The target is a DUF5071 domain-containing protein from the Rhizobium/Agrobacterium group.

Target sequence: MSELVSFDGDEMRLPEDKFDLDAVAQLAAAGFPAIAPVLDDLVVWVADGNWPVATPVADLLVSTGTGAIPALRQVLQGSDAIHQYFMLLLVANRLPPDTAAALRGDLERLATKPTTDQIREGVSELAENILQKRGN

Starting minibinder sequence: DREREEEIEKEDHKLFFKLIKALNKVLNVDEGDVSEEMFEEFYDSLKEYQEFLKKNGVEPQNPDLYLEIVKAVPEVIEKALQ

Structure prediction before any mutation:
Amino acid sequence: MSELVSFDGDEMRLPEDKFDLDAVAQLAAAGFPAIAPVLDDLVVWVADGNWPVATPVADLLVSTGTGAIPALRQVLQGSDAIHQYFMLLLVANRLPPDTAAALRGDLERLATKPTTDQIREGVSELAENILQKRGN
Amino acid sequence: DREREEEIEKEDHKLFFKLIKALNKVLNVDEGDVSEEMFEEFYDSLKEYQEFLKKNGVEPQNPDLYLEIVKAVPEVIEKALQ
């Protein structure tokens, strides 16, 4: 079921499913900061990079610069390691250096204090790789 | 056939994730540091995903990302030969 976060939901709608490219295109046309209220709800669509909406949602998140950082943190501090893997790969890894610096604490935690799931799904290794490429 | 479509979706997700992880491992090491195991994991996961697509008569759900994976094959081969 699509979430209608509805104070302006009639004017900005969230994707109804993984194929709803039109909703993503409308959000991209509105742009940041207009889409700021829905960024926390958009990150779920990067949970599987294989979804048709995943690439354009990831592109949109990257385009907001620092605007996406709170939503990214929420995913990285959560419990879904596969979602975290795709969020790191498709979004965090593509942020400008000064924007990515805001995630350094989260990346360091993932790399050095991972859960069992984060090790198994490759999140710890990916976080370390991101830190090494940016720290050098 | 809804049940068959759900099974295809689950397998697509599983195989795609496996492929993406294997590719990313190769791309994140320096030339000469690609182990035979890393290369074989990538090669096998790519072949398995392509066979899955062909067997089920389906296309990649995210064709842009799939194209980037395929475009990376020459780079992976070159790294493995170092």

All structures and changes in binding described here are computational predictions, not experimental observations.

The first trial makes the edit K25Y in the binder's first helix, where the lysine only grazes the target's E125. Predicted affinity is essentially unchanged, so the starting design remains the incumbent, the best design so far and the one to which the next edit is applied. The tyrosine lies more fully against E125. Elsewhere, binder I20 and N24 come into contact with target L89, and binder L65 with target G49. An aromatic ring is an indifferent partner for a charged carboxylate, which may be why the added contact brings no net benefit.

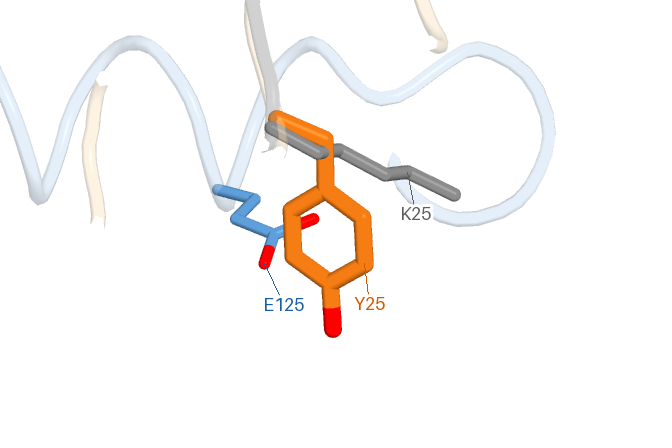
K25Y beside target E125, with the old side chain in gray, the new one in orange and the target in blue. Throughout, dashed lines are the polar contacts of just the one model drawn; the text counts only contacts that most of the models share.

The second trial, E9I, alters a glutamate earlier in the same helix that forms a salt bridge with target K18 but also lies near the negative charge of target D48. Predicted affinity holds level, and the edit is not kept. The isoleucine makes only glancing contact with K18. Removing the charge takes away an attraction and a repulsion together, and the two effects plausibly cancel.

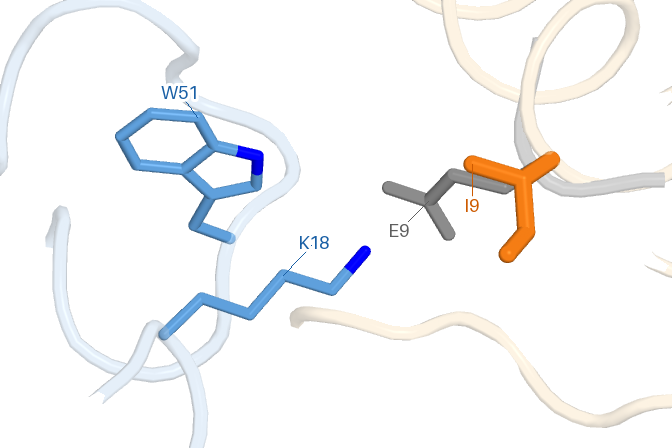
E9I, shown with target residues K18 and W51.

In the third trial, E9D shortens that same glutamate, with its bridge to target K18 and its proximity to target D48, by one methylene group. Predicted affinity rises, and the E9D design becomes the incumbent. The aspartate still pairs with K18 but no longer sits close to D48, and binder L65 comes to rest against target G49. That L65 contact also appears in both earlier trials without benefit, so the likelier explanation is electrostatic. Where isoleucine gives up attraction and repulsion alike, the shorter acid seems to shed only the repulsion.

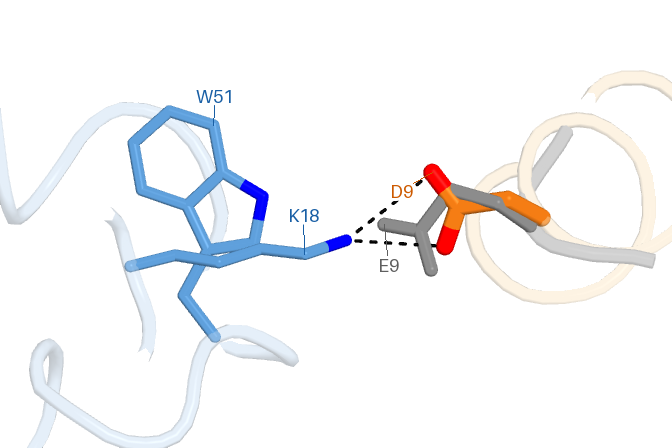
E9D, shown with target residues K18 and W51.

The fourth trial places Q61H in a binder loop, where the glutamine hydrogen-bonds to target K18 and lies against target N50 and P52. Predicted affinity falls sharply, and the incumbent stands. The histidine touches K18 and N50, but the hydrogen bond and the P52 contact are gone. The neighboring binder residue, N62, also loses its backbone-to-backbone hydrogen bond with N50, and binder L65 parts from target G49. A rigid ring probably cannot place a hydrogen-bonding atom where the flexible amide does, and accommodating it appears to disturb the adjoining chain.

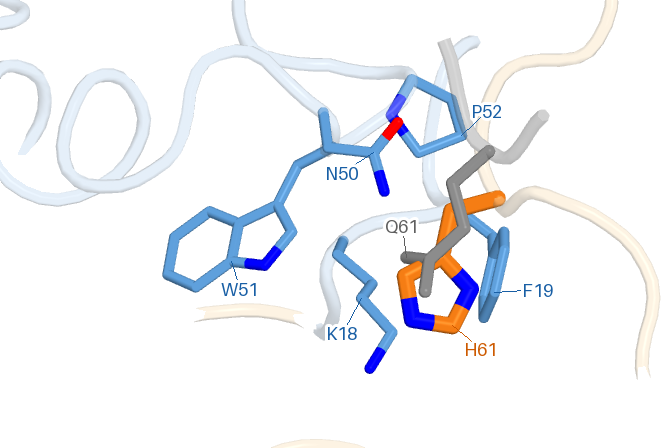
Q61H among target residues K18, F19, N50, W51 and P52.

H13S, the fifth trial, replaces a first-helix histidine that both rests against target D48 and hydrogen-bonds to it. The result is a rise in predicted affinity, and the incumbent now carries E9D+H13S. Serine keeps the hydrogen bond to D48 without the ring's broader contact, while the contact between binder L65 and target G49 lapses. A small hydroxyl group is a good donor to a carboxylate, and it may supply the useful interaction with less crowding. A design can evidently improve in the model while giving up some contact.

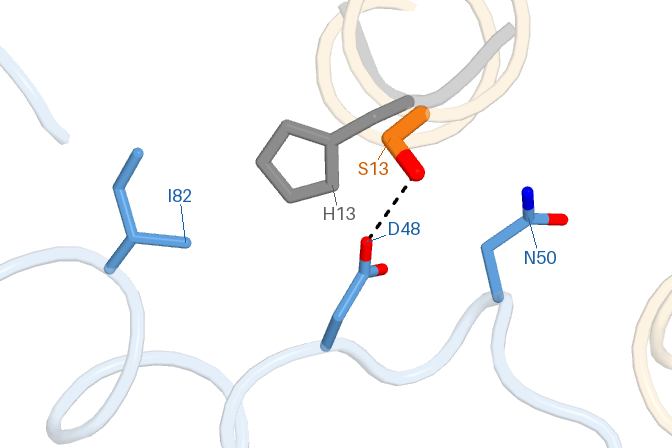
H13S with target residues D48, N50 and I82.

The sixth trial is N24Q, farther along the first helix. This asparagine hydrogen-bonds to target Y85 in the starting design, but in the incumbent it merely brushes Y85 and L89. Predicted affinity stays about where it was, and the asparagine is retained. The longer glutamine settles against target L89, and binder L65 meets target L90. A polar amide has little to offer a leucine, so the closer approach may be worth little.

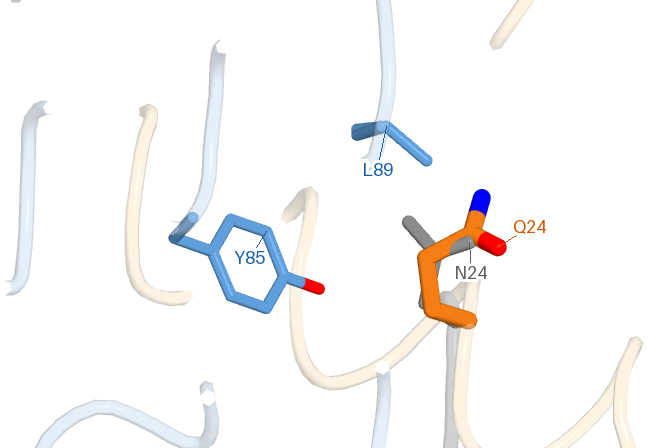
N24Q next to target residues Y85 and L89.

The seventh trial, L81A, trims a leucine in the binder's third helix that has no lasting contact with the target. There is no appreciable change in predicted affinity, and the incumbent is unaltered. Alanine likewise stays clear of the target, which suggests that the bulk of this side chain matters little to the modelled interface.

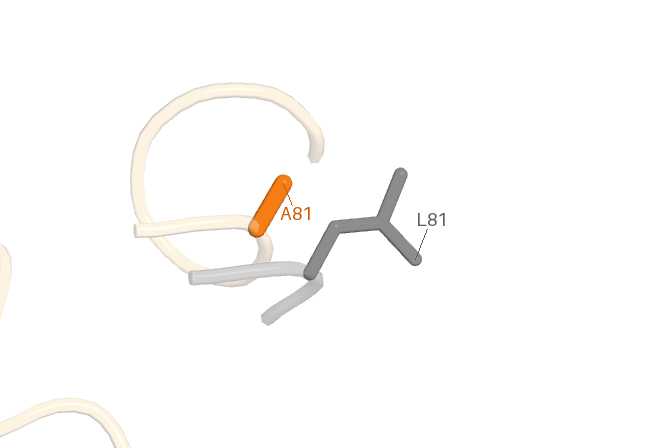
L81A, with no target residue near enough to be drawn.

In the eighth trial, K71A removes a positive charge from the third helix, at a lysine that does not consistently touch the target. Predicted affinity is much the same, so the edit is set aside. The alanine finds no partner either, and any long-range electrostatic effect of the lysine is apparently too small to register.

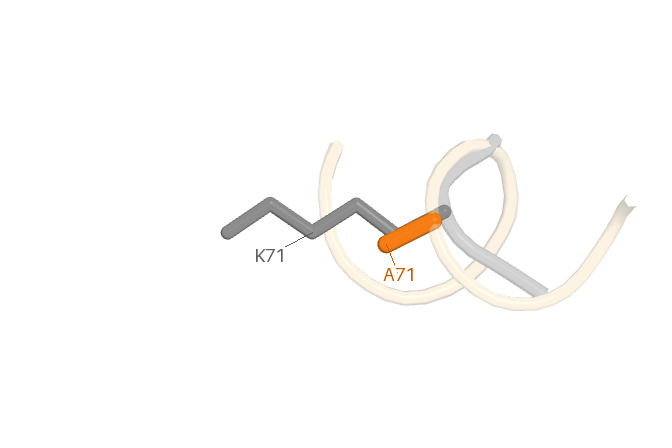
K71A, with no target residue within drawing range.

The ninth trial, S35T, adds a methyl group to a binder loop serine that has no stable partner on the target. This leaves predicted affinity level and the incumbent in place. Threonine also remains unengaged, although binder L65 regains its contact with target G49. That contact has now come and gone without tracking the outcomes, so it is probably incidental.

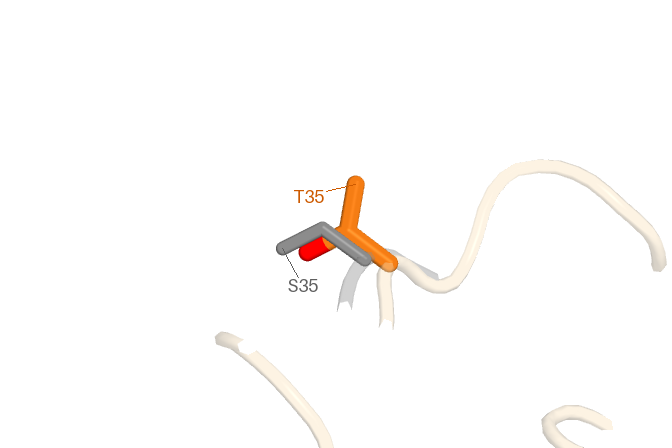
S35T, with no target residue close enough to appear.

D64A, the tenth trial, removes an acid from the third helix, where the aspartate makes no persistent contact with the target. Predicted affinity neither rises nor falls appreciably, and the edit is dropped. The alanine just reaches target T55. Although position 64 borders the interface, neither side chain seems to engage the target enough to matter.

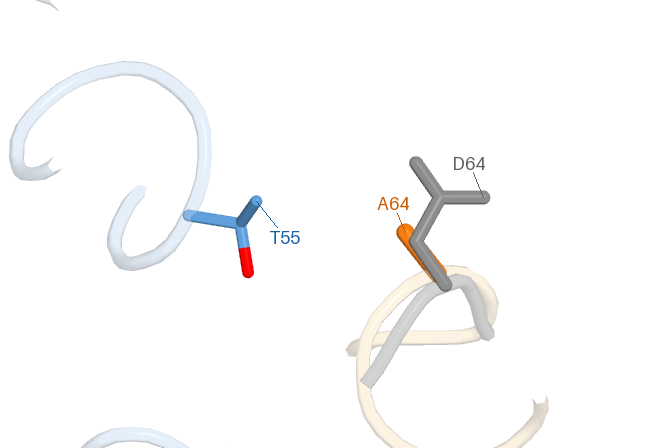
D64A beside target residue T55.

The eleventh trial applies Q61H again, now to the incumbent carrying E9D+H13S. The glutamine still hydrogen-bonds to target K18 and contacts target N50 and P52. Predicted affinity falls, though less steeply than in the fourth trial, and glutamine stays. This time the histidine lies against target F19, N50 and P52, and the backbone hydrogen bond of binder N62 survives, which may account for the smaller penalty. Common to both trials is the loss of the hydrogen bond to K18, for which contact with the ring appears to be a poor substitute.

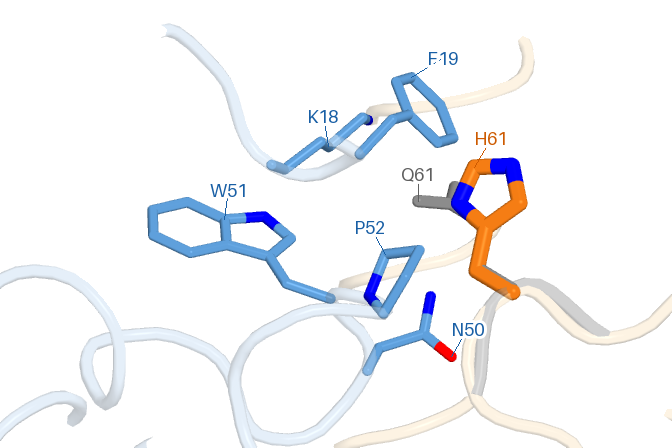
Q61H in the E9D+H13S design, with target residues K18, F19, N50, W51 and P52.

The twelfth trial, S13D, puts an acid in place of the binder serine that hydrogen-bonds to target D48. Predicted affinity is about the same, and the incumbent keeps its serine. The aspartate touches D48, bringing like charges together, and forms a hydrogen bond with target N50 instead. The new bond may offset both the lost one and the repulsion, suggesting that a short polar side chain has more than one way to fit here.

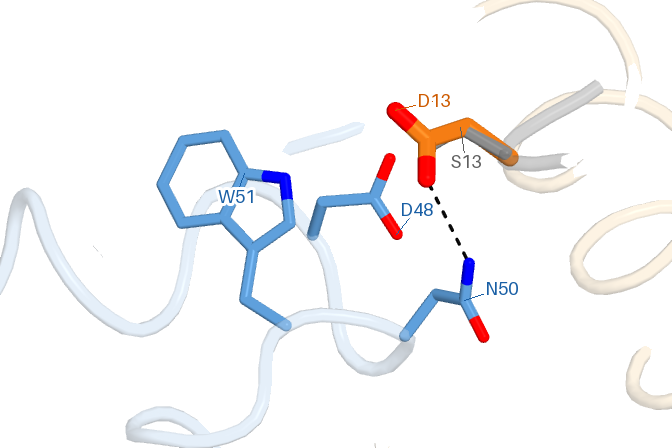
S13D with target residues D48, N50 and W51.

The thirteenth trial makes the edit N62Y in the binder loop that also holds Q61. The asparagine hydrogen-bonds to the backbone of target G49 and to target T55, and it nestles against target N50, to which it is also joined by a hydrogen bond between backbones. A large fall in predicted affinity follows, and the edit is discarded. The model cannot place this variant on the target with any certainty, so there are no new contacts to interpret. Presumably the bulky tyrosine can neither fit where the small amide sits nor reproduce its hydrogen bonds.

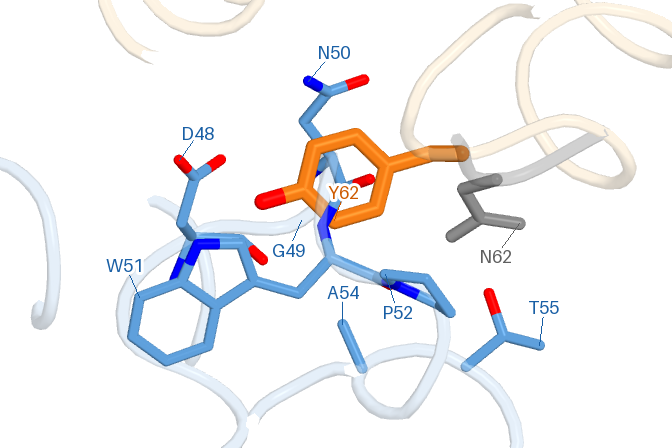
N62Y laid onto the earlier design's pose, with target residues including G49, N50, P52 and T55.

In the fourteenth trial, S13E exchanges the binder serine, hydrogen-bonded to target D48, for glutamate. Predicted affinity falls, and serine is retained. Yet the glutamate is well connected on the target, forming a salt bridge with K18 and a hydrogen bond with W51 while lying against N50 and the like-charged D48. Binder L65 also gains contact with target G49 and L90. These contacts alone do not explain the fall, and neither does charge, since aspartate is tolerated. Size fits the series better: serine and aspartate fare alike, whereas the larger histidine and glutamate both trail serine, perhaps through crowding or the cost of stripping water from a larger polar side chain.

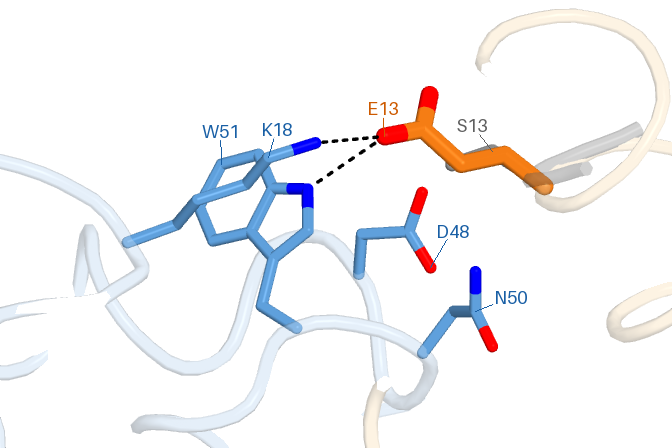
S13E among target residues K18, D48, N50 and W51.

The fifteenth trial, Q61K, substitutes lysine for the loop glutamine that bonds to target K18 and rests on target N50 and P52. The edit brings a fall in predicted affinity and is not carried forward. Lysine preserves the contacts with N50 and P52 but loses the hydrogen bond. Its ammonium group cannot accept one from K18, as the glutamine's amide oxygen can. Taken with the histidine trials, this points to the hydrogen bond as the main reason glutamine suits the position.

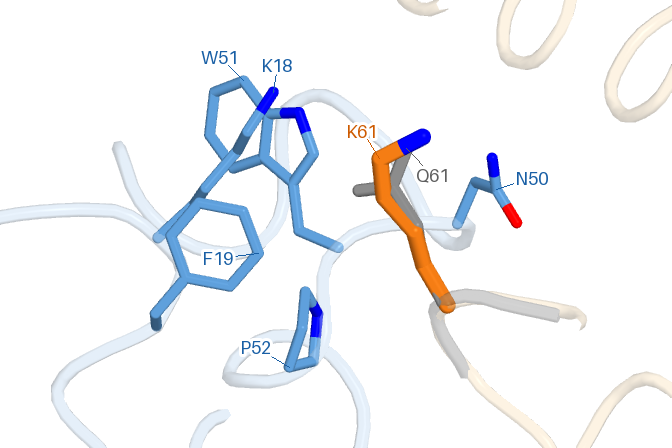
Q61K with target residues K18, F19, N50, W51 and P52.

N62F, the sixteenth trial, replaces the binder asparagine that is hydrogen-bonded to target G49, N50 and T55. Predicted affinity falls steeply, leaving the incumbent as it is. The phenylalanine leans on target P52 and T55 but makes none of the former hydrogen bonds. The disturbance spreads, as binder Q61 loses contact with target N50 and P52, and binder I20 with target L89. Both aromatic replacements are thus costly, and the wider losses here suggest that the asparagine helps to seat the binder as a whole.

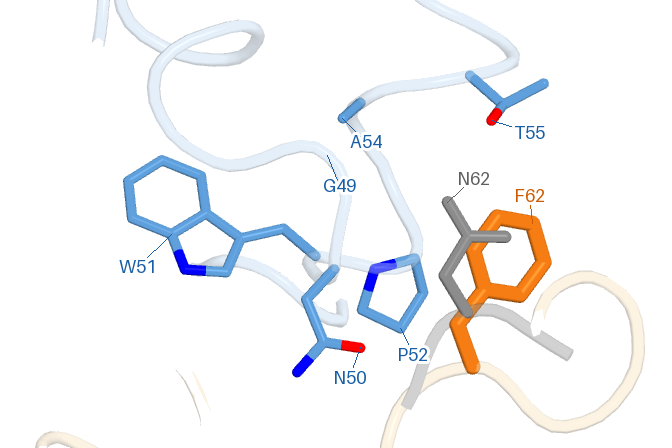
N62F among target residues G49, N50, W51, P52, A54 and T55.

The seventeenth trial is K21R, at a first-helix lysine that lies along target Y85 and forms a salt bridge with target E121. Predicted affinity is effectively unchanged, and the lysine stays. Arginine makes the same contact with Y85 and the same bridge to E121. Each residue offers a positive charge on a long aliphatic stem, so they appear interchangeable here.

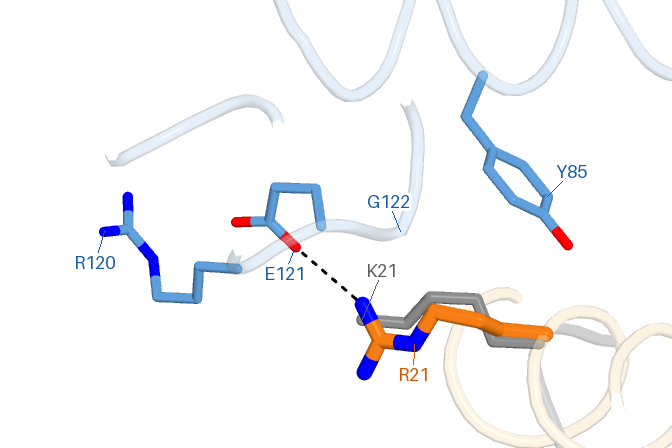
K21R with target residues Y85, R120, E121 and G122.

The best design overall is E9D+H13S, which has a confidently modelled interface and a predicted affinity far above that of the starting design.

Final sequence: DREREEEIDKEDSKLFFKLIKALNKVLNVDEGDVSEEMFEEFYDSLKEYQEFLKKNGVEPQNPDLYLEIVKAVPEVIEKALQ

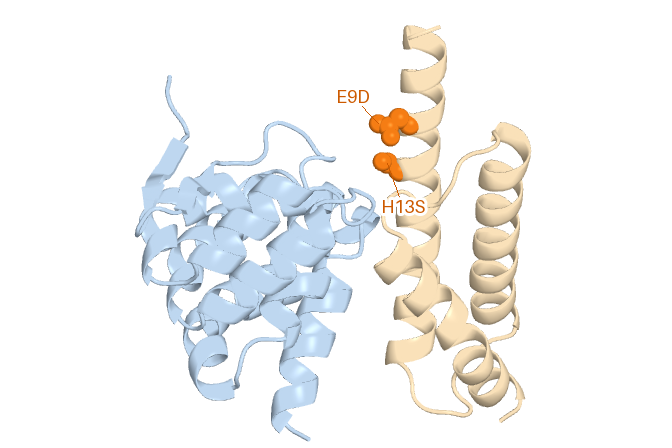
The whole final complex, with the target in pale blue, the binder in pale orange and the side chains changed by E9D+H13S as orange spheres.

The predictions favor a binder that meets the target's loops, around K18 and from D48 to P52, with precisely placed polar groups. At binder position 9, the best residue tried is aspartate, which bridges to target K18 while keeping away from target D48. Binder position 13 favors a short polar side chain, either serine bonding to target D48 or aspartate bonding to target N50, and the adjacent binder D12 also bonds to N50. In the binder's loop, amides are preferred: Q61 for its hydrogen bond to target K18, and N62 for its network with target G49, N50 and T55.

Toward the target's helices, the modelled interface is more hydrophobic. Binder F16 covers target G49, N50 and F86, binder F17 fits against target I82, Y85, F86 and E121, and binder I20 meets target F86 and L89. Farther along, binder N28 touches target N129. None of these binder residues is edited in the trials, so their importance is inferred from structure alone. At binder position 21, either lysine or arginine serves to pair with target E121.

The predictions disfavor aromatic rings at binder position 62, replacements at 61 that forfeit the hydrogen bond to target K18, and the larger histidine or glutamate at 13. The edits tried at binder positions 24, 25, 35, 64, 71 and 81 make little difference. Added contact is not in itself rewarded, and both gains in predicted affinity come from making a side chain smaller while preserving its polar interaction with the target.